Client: How can an antibody grip a site that mixes exposed backbone, charged loops and a partly greasy helix? The target is an SseB protein N-terminal domain-containing protein from Microbacterium.

Target: MDTENLDNAPVLVAELDRLHADAGGAGIDGEIAVWKAATRLGVWFFINRGTDDAVVPYAVQPPGMAPVVCVYSCRERAAAAAAALGQGEDVVFGLLTPKALEYALALGERGAGGIVLDHPRIGLWTPMANVSRFGAWLVPQSAIRRVSADEA

Starting Fv: VH: EVQLVESGGGLVQPGGSLRLSCAASGFTVSDYAIHWVRQAPGKGLEWVARINISSGKTRYADSVKGRFTISADTSKNTAYLQMNSLRAEDTAVYYCARVGSGDYGLPAGFRYWGQGTLVTVSS VL: DIQMTQSPSSLSASVGDRVTITCRASQDDPGSGFKVLAWYQQKPGKAPKLLIYWNSFLQSGVPSRFSGSGSGTDFTLTISSLQPEDFATYYCQQLFDGKFTFGQGTKVEIK

Predicted complex (target, then binder):
């Protein structure tokens, strides 16, 4: 799972913003469209709040809720969030989306209540029970347009 | 079976230097980070330093920055703690430790510890 | 930086008692997510032994009478029925912002 040189194509990342803006009038169906598009990205990015030998993903915890893991649609958005936390880009790590879903679900066993996309830019969150159903939306990685991290 | 064995402790005068060794077996040190944790007599545990050997990245507790240097020799599967400008408050048992393995690097705490080596800084 | 304060500093209890040790972090960032704690047992002359990791997960080989819980800045180790072999000092340790911080320890003595 070496994703150091991978990023998502900018057009696919920009589509998330468009779908999210449209979702304001579409309710739950609009939110599903955003998550389906996100699940069809090649890579999901996370921020490490631990160490390189003890990775702890960045999560936010609204009052009265379990922690919600922050997932980012590209390196730039993850890096901007890391900078807001006072950290460098070296704490950003990516997982190919099928592995990222397995990772998110495993975090559910460790107390995560859900995931949130591109916090705070998009900020759409979903309970972990919904994440368990995202696997049906996966497409083969060879069918997904991606870029090298240097080009993004 | 993962094992860590510290050596190099002893008596040293204030202002002196000492180098501790942490010999690893059952795993390759370049695949992990090695930590040093110390415990003054009758006192609690204090994390001191770590090195990720593959990346060369190091971190130090504020109490030892500028005086201690952590390093490794992959050919000997050994990590080192060079301690300079030693002070009385550096007197402690020094442990090396490693985090337990987990999927995606999720922390399992310091699963593996050596037996410790005593450093006494006294005039 | 986070400071971890344990209480009590020491306690005396009888075999069979329920024992609770608390650990408090000096910082509570609103919206901060995972609080990653471990708990260790240390007997005199020995290296620490991991009991609990990631707040509440029991390390393999550790008796089920040990449990961990907590949220925010307050975390708890519980021994549901104290045994003679549980005489030891207990330490919490948080991993946050790339740093490991130990509490000062709690000594548990059997009456």
């Amino acid at each position: 799972m070496d994703t150091e040189n991978l990023d998502n194509a900018p057009v696919l990342v920009a589509e998330l913003d468009r779908l999210h803006a449209d979702a304001g009038g579409a309710g739950i169906d609009g939110e599903i469209a955003v998550w389906k598009a996100a699940t069809r990205l090649g890579v999901w990015f996370f921020i490490n709040r631990g160490t390189d030998d003890a990775v702890v993903p960045y999560a936010v915890q609204p009052p009265g809720m379990a922690p919600v893991v922050c997932v980012y649609s590209c390196r730039e958005r993850a890096a901007a969030a890391a900078a807001a936390l006072g950290q460098g880009e070296d704490v950003v790590f990516g997982l190919l989306t099928p592995k990222a879903l397995e990772y998110a679900l495993a975090l559910g066993e460790r107390g995560a209540g859900g995931i949130v996309l591109d916090h705070p830019r998009i900020g759409l969150w979903t309970p972990m029970a919904n994440v368990s159903r995202f696997g049906a939306w996966l497409v083969p990685q060879s069918a997904i347009r991606r870029v090298s991290a240097d080009e993004a | 079976e993962v094992q860590l064995v510290e050596s190099g402790g002893g008596l040293v005068q204030p202002g002196g230097s000492l180098r501790l060794s942490c010999a690893a077996s059952g795993f390759t040190v370049s695949d992990y980070a090695i930590h040093w944790v110390r415990q003054a007599p009758g006192k609690g545990l204090e994390w001191v330093a770590r090195i990720n050997i593959s990346s060369g990245k190091t971190r130090y507790a504020d109490s030892v920055k500028g005086r201690f240097t952590i390093s490794a020799d992959t050919s000997k599967n050994t990590a080192y703690l060079q301690m300079n400008s030693l002070r009385a408050e550096d007197t402690a048992v020094y442990y090396c430790a490693r985090v337990g393995s987990g999927d995606y690097g999720l922390p399992a705490g310091f699963r593996y510890w050596g037996q410790g080596t005593l450093v006494t800084v006294s005039s | 930086d986070i400071q971890m304060t344990q209480s009590p500093s020491s306690l005396s209890a009888s075999v069979g008692d329920r024992v609770t040790i608390t650990c408090r972090a000096s910082q509570d960032d609103p919206g901060s997510g995972f609080k990653v704690l471990a708990w260790y047992q240390q007997k005199p002359g020995k290296a620490p032994k991991l009991l609990i990791y990631w707040n509440s997960f029991l390390q393999s080989g550790v008796p089920s009478r040990f449990s961990g819980s907590g949220s925010g800045t307050d975390f708890t180790l519980t021994i549901s029925s104290l045994q003679p072999e549980d005489f030891a000092t207990y330490y919490c340790q948080q991993l946050f912002d790339g740093k490991f911080t130990f509490g000062q320890g709690t000594k548990v003595e059997i009456k």

Consultant: It needs to pair polar groups while covering nonpolar surface. All structures and binding effects here come from computation, not experiment. Numbering is sequential along each chain; antibody residues carry VH or VL, and unprefixed ones are the target's.

Client: Is the candidate with VL F34Y and VL G98N a stronger binder than the start?

Consultant: No, it is predicted to be far weaker. VL Phe34, in CDR-L1, originally nestles among Pro57, Ala59, Pro67, Val69, Leu107 and Ala112, while VL Gly98 grazes the Arg49 loop. The mutant has no reliable pose, leaving the cause unclear.

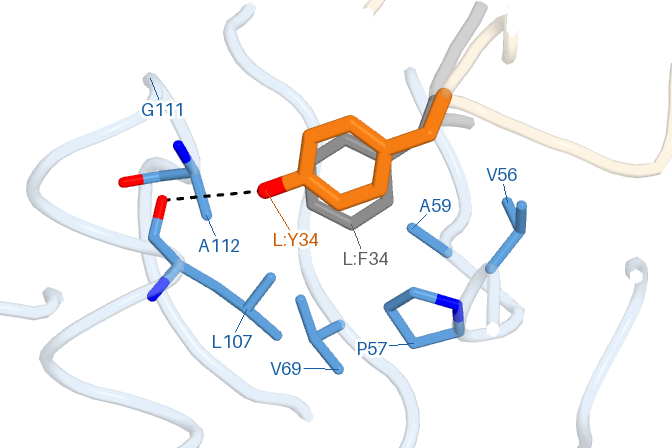
VL F34Y near Pro57, Ala59 and Leu107, with old side chains gray, new ones orange and target residues blue. Only one of the repeated predictions is pictured each time, with dashes for its possible hydrogen bonds; the discussion ignores those that don't recur across predictions.

Client: What are VH G105S and VL G33E likely to do to binding?

Consultant: They are predicted to diminish it greatly. The glycines form backbone hydrogen bonds with Val55 and Ala59, respectively. Either replacement might disturb that pairing, but no dependable pose emerges to show it.

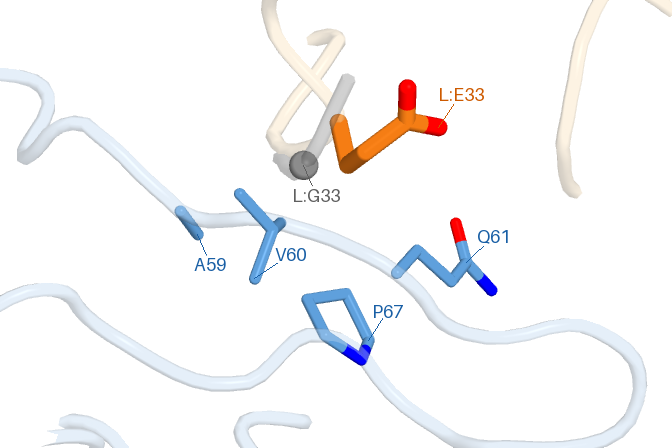
VL G33E beside Ala59, Val60, Gln61 and Pro67.

Client: Is binding gained or reduced with VH G105K and VL K99R?

Consultant: Gained, by prediction. VH Lys105, in CDR-H3, keeps the backbone bond to Val55 and adds packing against it, plausibly through its long hydrocarbon stem. VL position 99 makes no lasting contact either way, though its contribution cannot be excluded. This becomes the baseline.

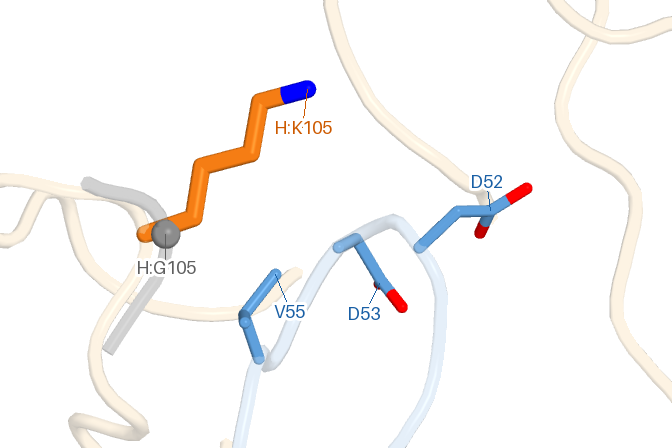
VH G105K with Asp52, Asp53 and Val55.

Client: Should we consider VH R50Q with VH Y104K a downgrade?

Consultant: Yes, a predicted downgrade. VH Gln50 forfeits arginine's salt bridge to Asp52. VH Tyr104 lies against the helix at Glu102, Tyr103 and Ala106; lysine instead moves to Asp53 and takes over the Val55 backbone bond, suggesting a rearranged loop.

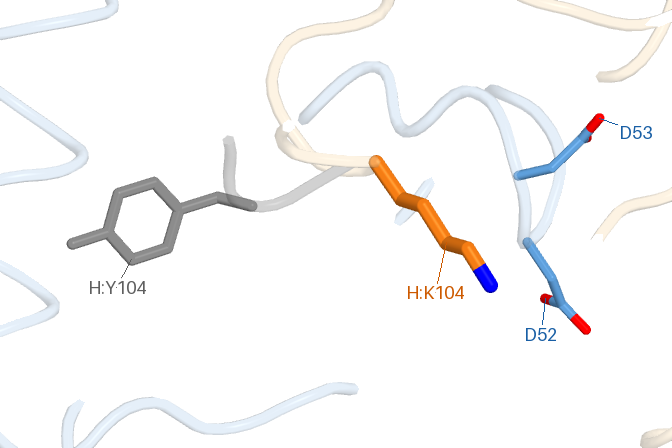
VH Y104K near Asp52 and Asp53, with the old binder laid onto the new pose.

Client: Assess whether VH P107M with VL G33K damages binding.

Consultant: It does; modelled binding suffers. VH Pro107 rests on Ala54, Val55 and Val56, whereas methionine finds no stable contact. VL Lys33 reaches Val60, Gln61 and Pro67 but gives up the Ala59 backbone bond. Both spots may prefer compact residues.

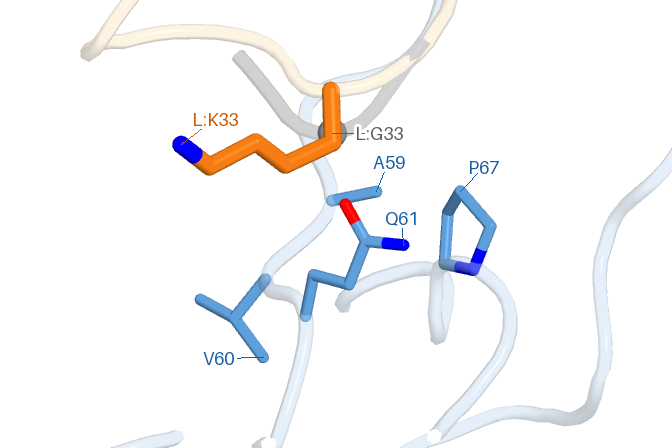
VL G33K alongside Ala59, Val60, Gln61 and Pro67.

Client: Would one anticipate poorer binding with VH Y104Q and VL F57W?

Consultant: Yes, weaker binding is predicted. VH Gln104 leaves the helix for Asp53 and Val55, as lysine does, hinting that a ring holds this position in place. VL Trp57 simply preserves phenylalanine's contact with Arg110.

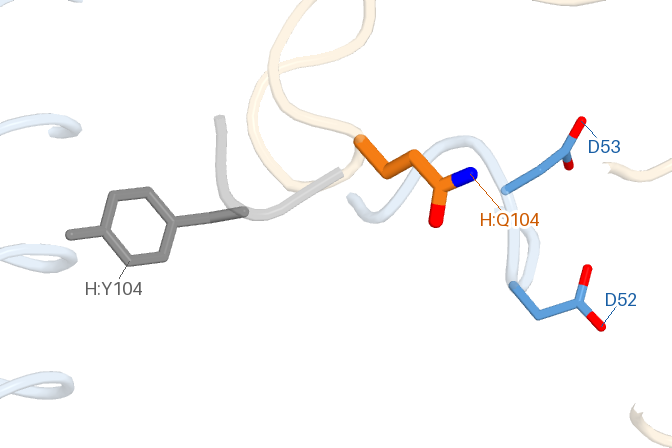
VH Y104Q near Asp52 and Asp53, with the old binder superimposed on the new pose.

Client: Do VH Y104F and VL S32E make a stronger binder than the baseline?

Consultant: Yes, stronger in the model. VH Phe104 loses the hydrogen bond to Glu102 but lies against Met1, Leu95, Glu102 and Tyr103, so the ring seems to matter more than the hydroxyl. VL Ser32 only brushes Ala59; glutamate contacts Tyr58 and forms a salt bridge with Arg49. Either could help, and both carry forward.

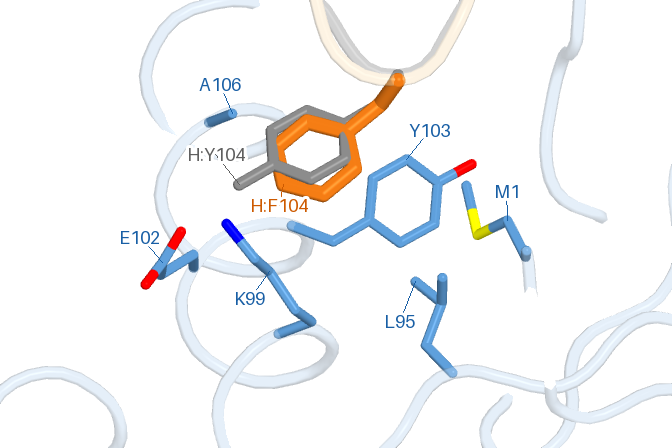
VH Y104F among Met1, Leu95, Glu102 and Tyr103.

Client: What is the likely effect of VH K105V with VL F96Q?

Consultant: Much weaker binding is predicted. VH Lys105 bonds to the backbones of Asp52 and Val55; valine loses both and shifts to Tyr103 and Ala106. Its branched shape may suit backbone pairing here poorly. VL position 96 hardly touches Arg49 before or after.

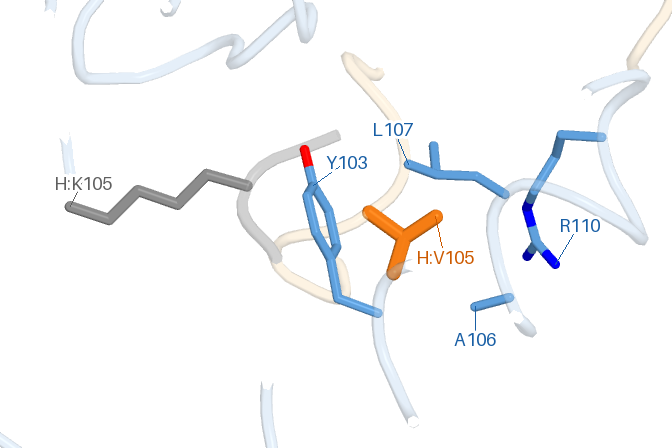
VH K105V by Tyr103, Ala106, Leu107 and Arg110, with the old binder overlaid on the new pose.

Client: Do we gain or lose binding with VH A33M and VL L95F?

Consultant: A large loss is predicted. VH Met33 still touches Asp53, and VL Phe95 still touches Gly50, Ala54 and Val56. However, three polar links vanish: VH His35 to Asp53, VH Arg50 to Asp52 and VL Glu32 to Arg49. The added bulk may wedge these partners apart.

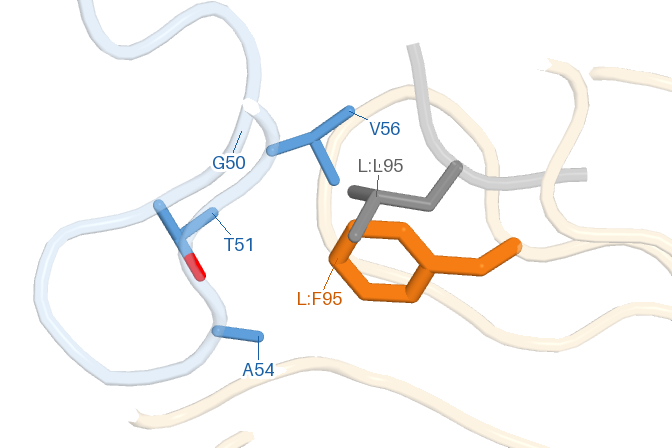
VL L95F facing Gly50, Thr51, Ala54 and Val56.

Client: Would VH P107A with VH A108T count as a downgrade?

Consultant: No, a computed upgrade, and our new baseline. VH Ala107 retains only Ala54 of proline's three packing partners, but gains a backbone bond with Val55. Unlike proline, alanine has an amide hydrogen to donate, which may explain the gain. VH position 108 has no persistent contact in either form.

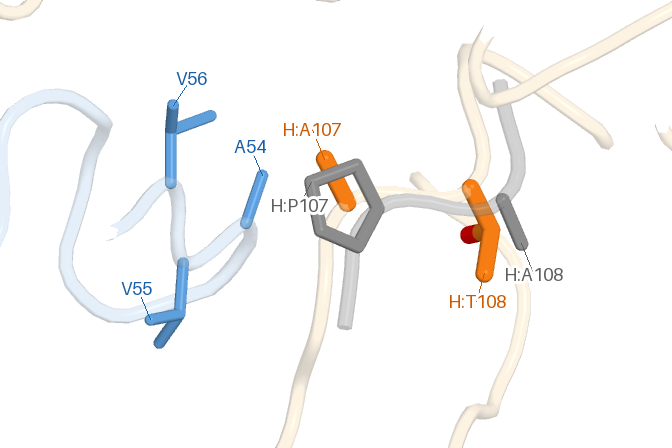
VH P107A and VH A108T near Ala54, Val55 and Val56.

Client: Assess whether VL F34Y with VL F96Y harms binding.

Consultant: It doesn't; predicted binding is about stable, and the baseline stays. VL Tyr34 keeps most of phenylalanine's packing and adds hydrogen bonds to the backbones of Leu107, Arg110 and Ala112. VL Tyr96 adds one to its existing neighbour Arg49. These bonds may merely repay the cost of stripping water from the hydroxyls. VL F34Y is thus tolerated here, despite the earlier pairing's result.

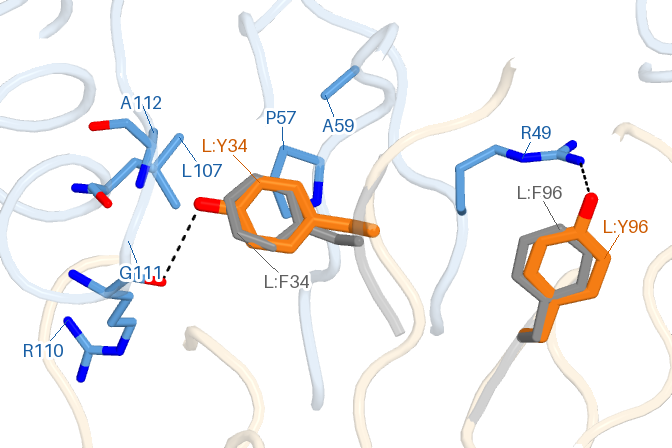
VL F34Y and VL F96Y with Arg49, Leu107, Arg110 and Ala112.

Client: Should we expect worse binding from VH K57N and VL G98Q?

Consultant: No, comparable binding is expected, so neither is kept. VH Asn57 drops lysine's salt bridge with Asp90. VL Gln98 retains the backbone bond to Arg49 and adds a hydrogen bond to Gln87. The effects could cancel, or both be small.

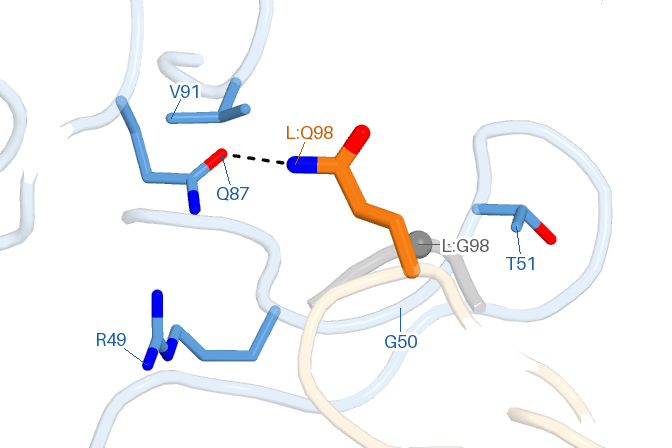
VL G98Q near Arg49, Thr51 and Gln87.

Client: Does the candidate with VH L106W and VL G33Y bind more strongly?

Consultant: No, it is predicted to be weaker. VH Trp106 covers more helix than leucine but leaves Val55, and the bond from VH Ala107 to Val55 disappears. VL Tyr33 loses the Ala59 backbone bond. Extra size appears to cost backbone pairing.

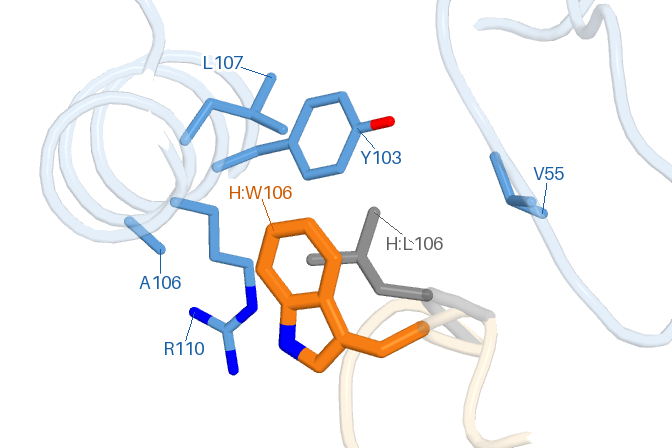
VH L106W with Val55, Tyr103, Leu107 and Arg110.

Client: What might VH K105Y and VL L95Y do to binding?

Consultant: They are expected to diminish it. VH Tyr105 preserves the Val55 backbone bond, but VL Tyr95 holds only Ala54, losing leucine's contacts with Gly50 and Val56. VH Ser55 also loses its bond to Asp52. As with phenylalanine, a ring at VL position 95 may fit poorly.

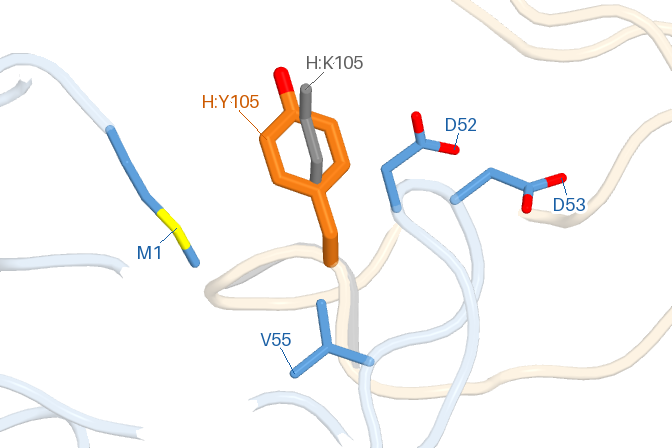
VH K105Y near Met1, Asp52, Asp53 and Val55.

Client: Which design comes out best?

Consultant: The one combining VH Y104F, G105K, P107A and A108T with VL S32E and K99R. It has a confidently modelled interface and far better predicted binding than the start.

Final Fv: VH: EVQLVESGGGLVQPGGSLRLSCAASGFTVSDYAIHWVRQAPGKGLEWVARINISSGKTRYADSVKGRFTISADTSKNTAYLQMNSLRAEDTAVYYCARVGSGDFKLATGFRYWGQGTLVTVSS VL: DIQMTQSPSSLSASVGDRVTITCRASQDDPGEGFKVLAWYQQKPGKAPKLLIYWNSFLQSGVPSRFSGSGSGTDFTLTISSLQPEDFATYYCQQLFDGRFTFGQGTKVEIK

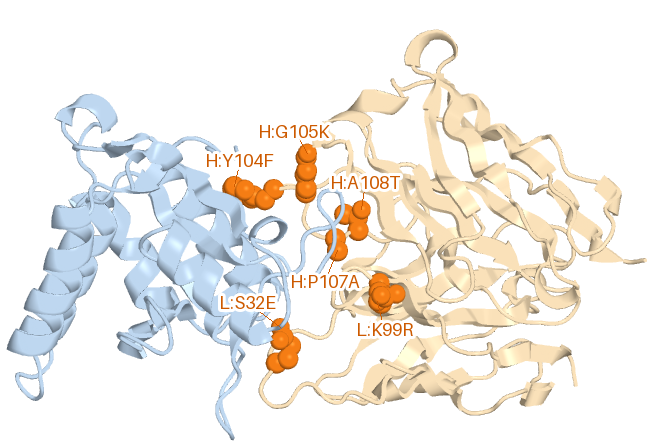
The final complex, target pale blue and binder pale orange, with side chains that differ from the start as orange spheres.

Client: So what does this target want?

Consultant: The predictions favor backbone pairing: VH Lys105 and VH Ala107 with Val55, and VL Gly33 with Ala59. They favor aromatic rings at VH position 104 against the helix and VL position 34 beside Pro57, with leucines at VH 106 and VL 95. Polar partners complete the fit: VH Arg50 for Asp52, VH His35 for Asp53 and VL Glu32 for Arg49.

They disfavor flexible polar residues at VH 104, valine at VH 105, replacing VL Gly33, and extra bulk at VH 33, VH 106, VH 107 or VL 95. Since every candidate pairs two mutations, these individual preferences remain inferences.